# Reworking a nanobody against an ABC transporter

The ABC transporter target: MSIALRDARVRYGPLEALHGVSLVAPGPGLTVLLGRNGSGRTTTLRALAGAVPLSAGALVWDGVDVTRLPAFERARRGLCLVPERRAVFGSLTVRENLELGAADLPAALEAYPQLAPLLARRAGTLSGGEQRVLALARALSARPRVVLVDEPAQGMSPPVAARTYALLGALDACVVIAEQRLPPGLRERAGRTTYVHELRRGAVVFSGEAAETTVRSGGPPGSSGGPPGCGPSGPGVDRTGRGPRHGRRPWPSG

The starting nanobody, numbered sequentially along its chain: EVQLVESGGGVVQPGGSLRLSCAASGFTIKYFDMYWYRQAAGIERELIATITSYGIIDYVDSVKGRFTISRDNSENTMYLQMNSLRAEDTGLYYCARPSVLIKGLKYWGQGTLVTVSS

Structure prediction before any mutation:
Amino acid sequence: MSIALRDARVRYGPLEALHGVSLVAPGPGLTVLLGRNGSGRTTTLRALAGAVPLSAGALVWDGVDVTRLPAFERARRGLCLVPERRAVFGSLTVRENLELGAADLPAALEAYPQLAPLLARRAGTLSGGEQRVLALARALSARPRVVLVDEPAQGMSPPVAARTYALLGALDACVVIAEQRLPPGLRERAGRTTYVHELRRGAVVFSGEAAETTVRSGGPPGSSGGPPGCGPSGPGVDRTGRGPRHGRRPWPSG
Amino acid sequence: EVQLVESGGGVVQPGGSLRLSCAASGFTIKYFDMYWYRQAAGIERELIATITSYGIIDYVDSVKGRFTISRDNSENTMYLQMNSLRAEDTGLYYCARPSVLIKGLKYWGQGTLVTVSS
């Protein structure tokens, strides 16, 4: 099971945000898109979900070219993008949010038990962090085949964040998350490999297993004003070439 | 963190009764299927009773009519009432909850010992 981009380009009007991105997210398992704001992480997730079209290249899901498949149809086939905003139905209760569509209340409460005492509350009255937990609980409880999450632990306390990463790493799904830094504990996971694609200015500069990132570390990023990008050559995953221009602006958030 | 803690085990004569408790924390018991298992020395754990989240109950034949599973959602606790105990009921008794997110995973208690002897 896998989802992949092949030489993917994405444009927002005259600005090219992805410059021929090639990457594979195998499943079941966890893939981390690493990079700074403006590196192409959010656009990559949106391209995988069908929320933005590719201007060139292809998207392959389980060996099938789905480049032109609309986002709605990808969602019906089990792809879930956890949206950054408006991820909950604020006028509905927590329970009602967790009972809509393919969501499953027991699975959501296993993911985040802290939601059980909140079930009667209207989702709009929750804190931002609680709404993030609700959105993730709803998405994960549907048991999607592919899960795409931009900075999954945003707004969460450290214990809830740690639980979130442990859960995402253990799912029987293809999971892709966007992060600025590799979360603690994902480098070394029992029984599963974490894959990493590092993005810089809309291009992949490293692809490999998280354990292999120790090979590319000469020191922490930014500790001495270190060189740009900082990915060594990846082992068995090809690096994509860079597009003809660098992104000058962050792409819009979703 | 999911925790299950069994209690109520002890030594009893044949024909006697015991009531086991399984106190749950880290989740709300009424939303999940719950199981009782037992394990005699040298034998694999045997599922003996189930209660589903919607209240459907089932037993293995060897305990039907003698054992009763129940739960108290307000106390977040499951029970096993064991009557007409026999020597072959001796063993460690565990409660368990299957994971609904991670296929093949079960959450287990540490067990409580039941000894039926004269």

No experiment stands behind the structures or binding outcomes here; all are computed predictions.

## T28→W

Here's what T28→W does to this binder: it raises predicted affinity. In the nanobody's CDR1 loop, threonine only grazes the target's A116. Tryptophan rests against both A116 and the target's W251, and the binder shifts position. The broad ring plausibly covers surface that threonine is too short to reach. This candidate becomes the incumbent, the design on which further substitutions are made.

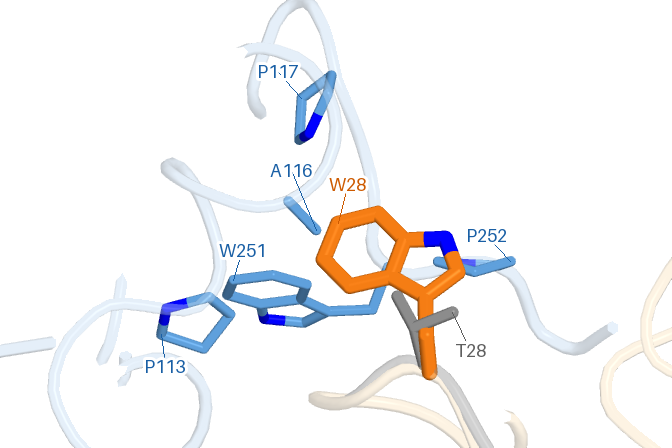
T28→W with the old binder laid onto the new pose, showing the old side chain in gray, the new one in orange, and target residues P113, A116, P117, W251 and P252 in blue. Throughout, dashed lines are the polar contacts of just the one model drawn; the discussion ignores those that don't recur across predictions.

## I102→F

Introduce I102→F and what you get is no real shift in predicted binding. This CDR3 isoleucine brushes the target's E110 and A170, while phenylalanine, in an altered pose, settles against A170 and L171. The closer nonpolar contact brings no clear benefit, so the incumbent keeps I102.

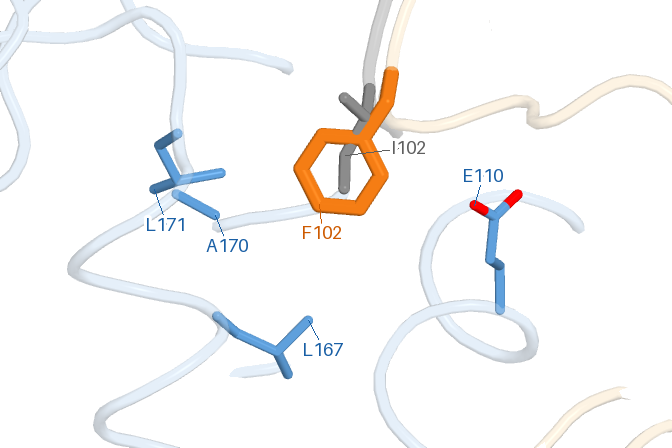
I102→F beside target residues E110, L167, A170 and L171.

## K106→I

With K106→I, the binder may well hold the target more avidly, according to the prediction. Neither side chain at this CDR3 position makes lasting contact with the target. A positive charge disappears and the pose moves, but the contacts don't explain the gain. I106 joins W28 in the incumbent.

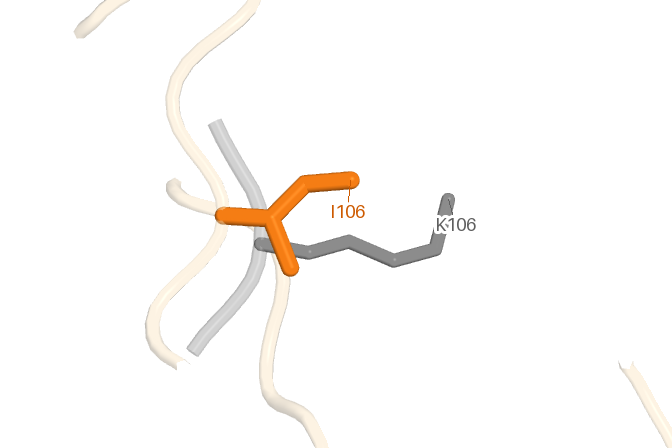
K106→I, with no target residue near enough to draw.

## S53→R, I102→F and L105→K

The candidate carrying S53→R, I102→F and L105→K is predicted to be a better binder than the incumbent. In CDR2, S53 has no stable partner, whereas the longer arginine lies against the target's P106. F102 replaces isoleucine's glancing contacts with packing on the target's L167 and A170. Binder position 105, in CDR3, has no consistent contact before or after.

As the pose adjusts, the backbone of binder L101 recovers a hydrogen bond to target E110 that the starting design also makes. No single substitution can take the credit, and all three carry forward.

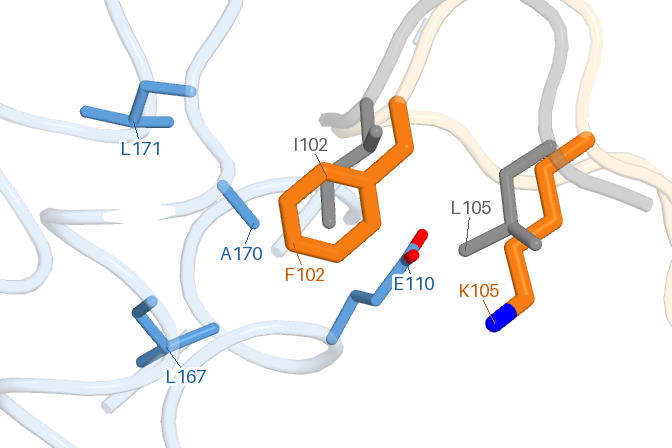
I102→F and L105→K, shown with target residues E110, L167, A170 and L171.

## W28→T, R53→S and F102→I

Compared with the incumbent, restoring the original residues through W28→T, R53→S and F102→I produces looser predicted binding. T28 only skims the target's A116, S53 loses touch with P106, and I102 gives up the snug fit against L167 and A170. In the shifted pose, binder L101 reaches target L171 but loses its backbone hydrogen bond to E110. Thinner packing is a likely cause, though this candidate cannot say which site matters most. The incumbent stays.

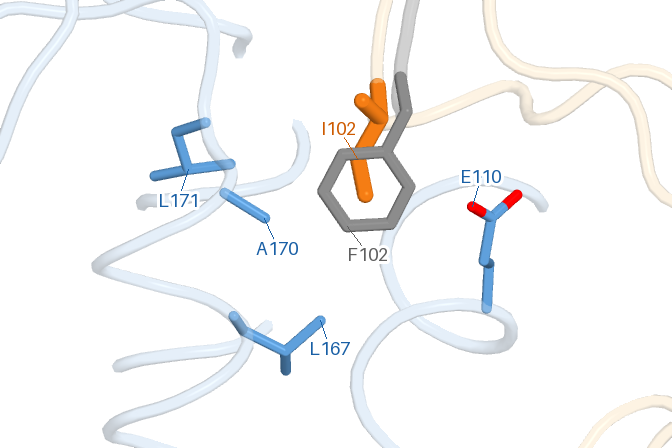
F102→I among target residues E110, L167, A170 and L171.

## F32→L

Here's what F32→L does: it sharply lowers predicted affinity. The CDR1 phenylalanine lies across P106, L109 and E110 on a target helix, and leucine holds on to P106 alone. The binder resettles, with its W28 packing and hydrogen bonding at target P113 and its Y31 meeting A116, but these additions don't make up the loss. Being hydrophobic is apparently not enough here, and the flat ring's shape seems to matter. F32 remains.

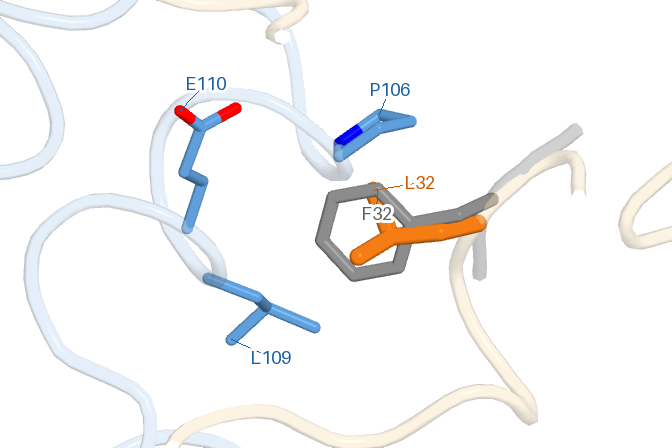
F32→L next to target residues P106, L109 and E110.

## W28→T

Introduce W28→T alone and you get essentially the same computed binding. Packing against the target's A116 fades to a light touch at no clear cost, although tryptophan helped earlier. One possible reason is that the incumbent's W28 no longer meets target W251, leaving less to lose. The result also suggests that W28→T alone does not account for the triple reversion's decline. The incumbent retains W28.

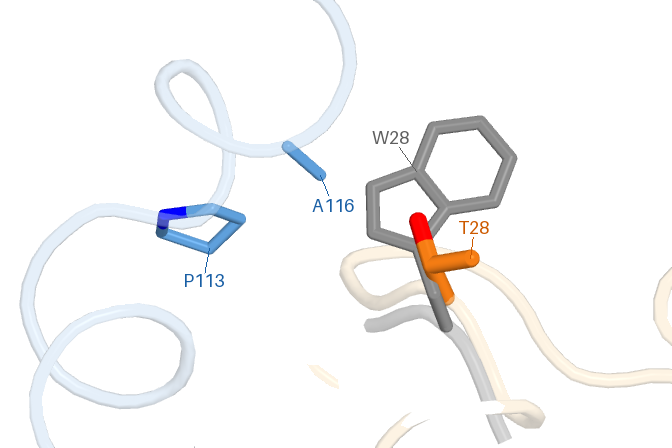
W28→T near target residues P113 and A116.

## R97→Y, K103→D and Y107→N

With R97→Y, K103→D and Y107→N, all in CDR3, the binder is expected to grip the target less avidly. In the incumbent, R97 forms a salt bridge with the target's E110, and Y107 hydrogen bonds to the same glutamate. Their replacements hardly reach it.

D103 does gain a salt bridge to target R143, and the changed pose brings binder W28 onto P113 and binder L101 onto L140. Losing the partners of E110 probably outweighs those gains, though the substitutions are not tested separately. None is kept.

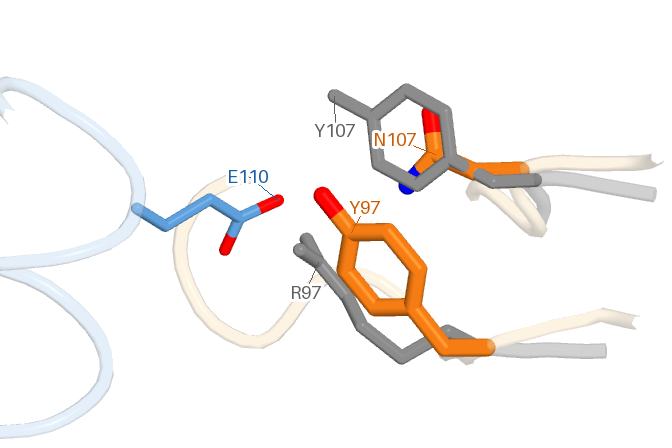
R97→Y and Y107→N around target residue E110.

## Y31→V

The Y31→V candidate is modelled as a worse binder than the incumbent. The CDR1 tyrosine leans on the target's L109 and L119. Valine keeps L109 and picks up P106 as the binder moves, but lets go of L119. A short, branched side chain seems unable to span the leucines as the ring does. Y31 stays.

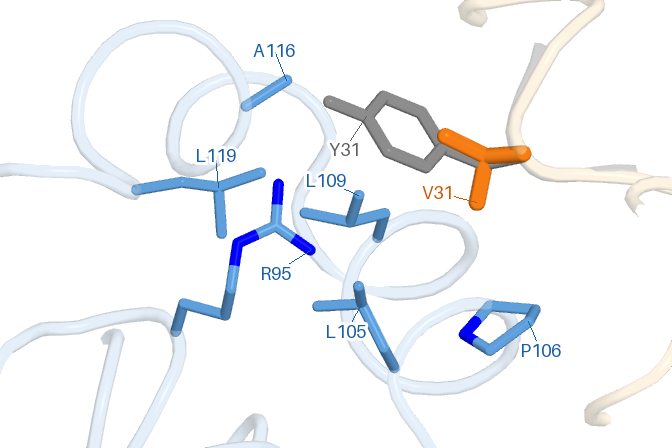
Y31→V with target residues R95, L105, P106, L109, A116 and L119.

## F32→W

Set against the incumbent, F32→W produces far looser predicted binding. Tryptophan still meets the target's P106 and E110, but the pose changes and contact with L109 disappears. Leucine at this position loses L109 too. Since a smaller and a larger side chain both fare badly, the site appears to need phenylalanine's particular fit, and the incumbent keeps it.

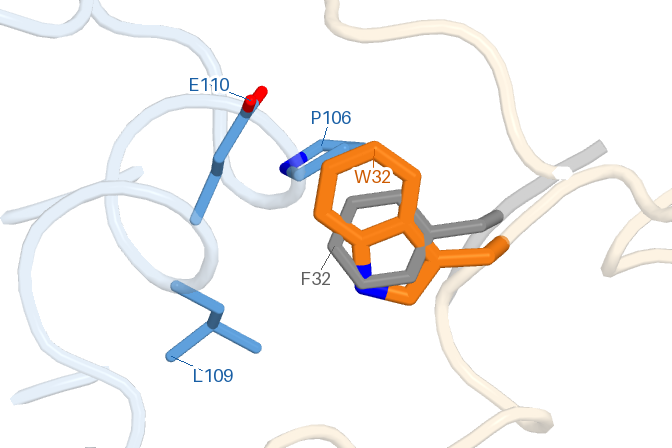
F32→W alongside target residues P106, L109 and E110.

## D33→S

Here's what D33→S does to the nanobody: it leaves predicted affinity about where it is. Although this CDR1 position is next door to the sensitive F32, neither aspartate nor serine engages the target consistently, which may be why removing the charge matters so little. The incumbent is unchanged.

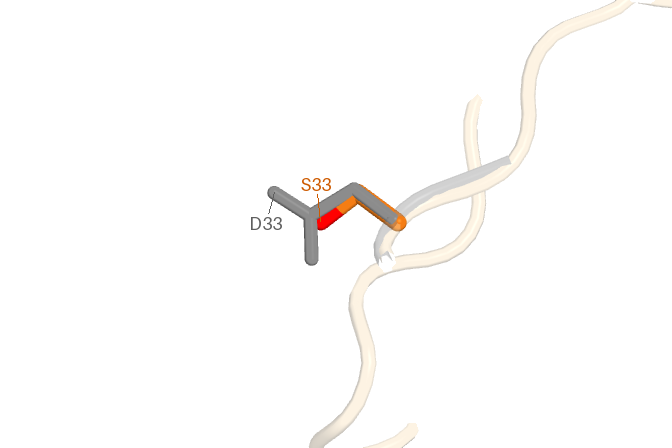
D33→S with the old binder laid onto the new pose and no target residue close enough to show.

## G26→H, W28→V and L101→I

Introduce G26→H, W28→V and L101→I together and you get a decline in predicted binding. In CDR1, histidine merely grazes the target's P113, as glycine does, and valine loses most of the contact with A116. In CDR3, isoleucine covers the same target residues as leucine, A107, E110 and A111, but the shifted pose lacks the backbone hydrogen bond to E110. Branching closer to the backbone could disturb that bond, although the loss can't be pinned on one substitution. All three are dropped.

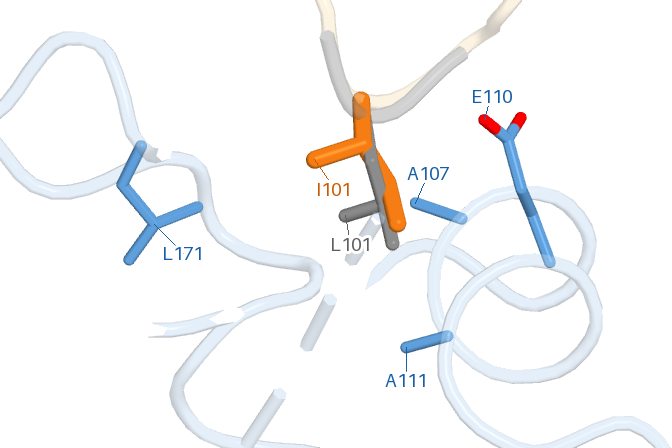
L101→I with target residues A107, E110, A111 and L171, the old binder laid onto the new pose.

## Y31→M, V100→Q and L101→N

With Y31→M, V100→Q and L101→N, the nanobody is predicted to bind far less avidly. In the incumbent, Y31 covers the target's L109 and L119, V100 covers P106 and A107, and L101 covers A107, E110 and A111. The V100 backbone also hydrogen bonds to target E110 and R143.

The candidate cannot be placed reliably on the target, so its contacts are unknown. Polar amides may be poor substitutes on this largely nonpolar patch, and losing the tyrosine ring may add to the cost. The incumbent stands.

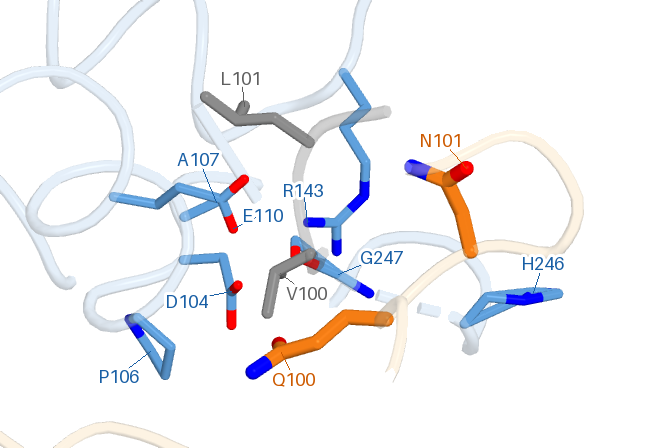
V100→Q and L101→N with the candidate laid onto the earlier design's pose, beside target residues D104, P106, A107, E110, R143, H246 and G247.

## L101→W

The L101→W candidate is computed to be a much worse binder than the incumbent. Tryptophan preserves leucine's contacts, extends to the target's L140, L167 and L171, and adds a backbone hydrogen bond to R143. Meanwhile, binder F102 loses its hold on L167. The bulky ring may crowd its neighbour, but the contacts alone don't explain so large a drop. L101 stays.

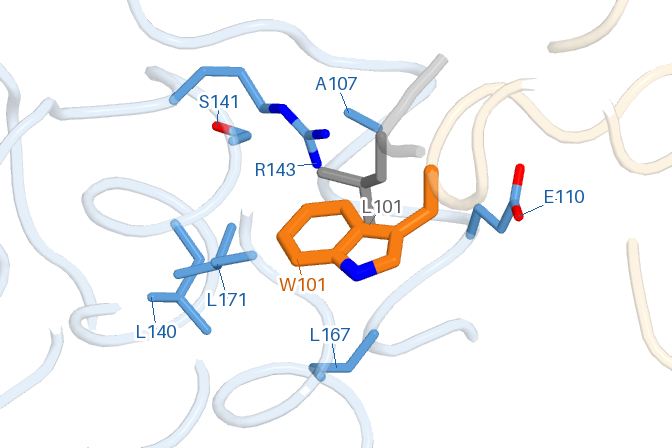
L101→W amid target residues A107, E110, L140, S141, R143, L167 and L171.

## L101→N

Relative to the incumbent, L101→N produces looser modelled binding. Asparagine adds hydrogen bonds to the target's E110 and the backbone of A107, but no longer packs against A111. The pose moves, and binder Y107 loses its hydrogen bond to E110. Burying an amide means stripping away its water, a cost the new bonds may not repay. The substitution is not kept.

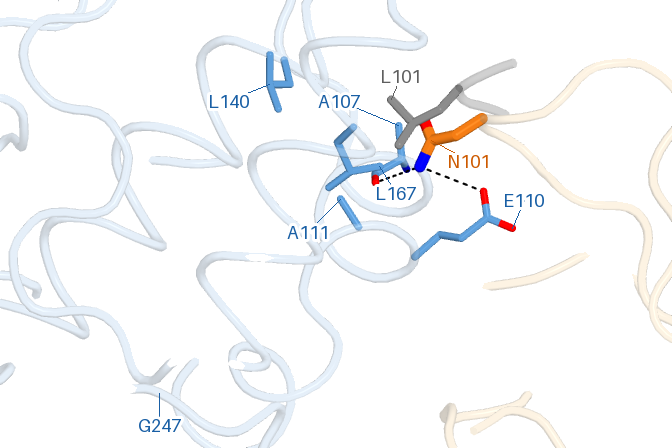
L101→N with target residues A107, E110, A111, L140, L167 and G247.

## L101→F

Here's what L101→F does to this binder: it lowers predicted affinity. Phenylalanine retains leucine's packing and backbone hydrogen bond, and in a shifted pose also reaches the target's L140, L167 and L171. As with tryptophan, touching more of the target does not help, perhaps because a ring fits here only with some strain. The incumbent keeps leucine.

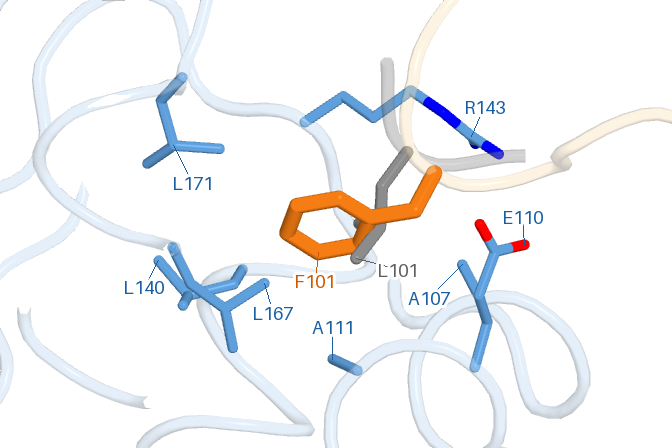
L101→F among target residues A107, E110, A111, L140, R143, L167 and L171.

## The resulting design

The best design overall carries T28→W, S53→R, I102→F, L105→K and K106→I. It is predicted to bind far better than the starting nanobody, with moderate confidence in the modelled interface.

Its sequence: EVQLVESGGGVVQPGGSLRLSCAASGFWIKYFDMYWYRQAAGIERELIATITRYGIIDYVDSVKGRFTISRDNSENTMYLQMNSLRAEDTGLYYCARPSVLFKGKIYWGQGTLVTVSS

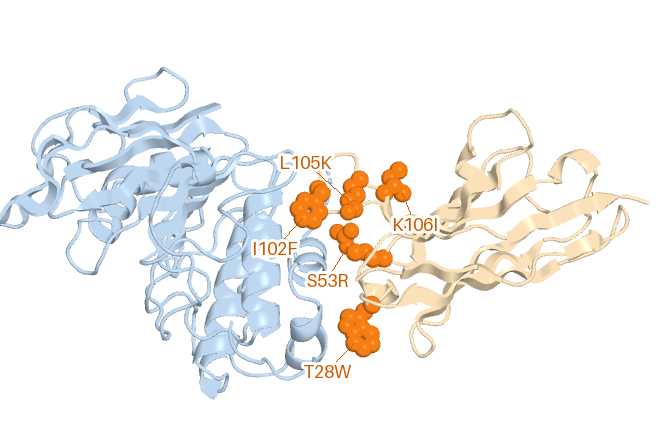
The whole final complex, with the target in pale blue, the binder in pale orange and side chains that differ from the start as orange spheres.

## What this target wants from a binder

The predictions favor a binder that covers the target's helical stretch from P106 to A111 with closely fitted nonpolar side chains while giving E110 polar partners. On the binder, that means phenylalanine at 32, leucine at 101 and a residue with tyrosine's reach at 31. R97, S99 and Y107 supply the salt bridge and hydrogen bonds to the target's glutamate, helped by the backbones of V100 and L101. The case for keeping R97, V100 and Y107 rests on contacts and combined substitutions, and that for S99 on contacts alone.

Around this core, the predictions favor binder I106, for reasons the contacts don't reveal, and R53, F102 and K105 as a group. W28 helps in the starting design but is dispensable later, and position 33 tolerates serine.

They argue against swapping F32 for a smaller or larger side chain, shortening Y31, placing an aromatic ring or a polar amide at 101, and trading the partners of target E110 for a salt bridge elsewhere. On this surface, a side chain's fit seems to count for more than how much of the target it touches.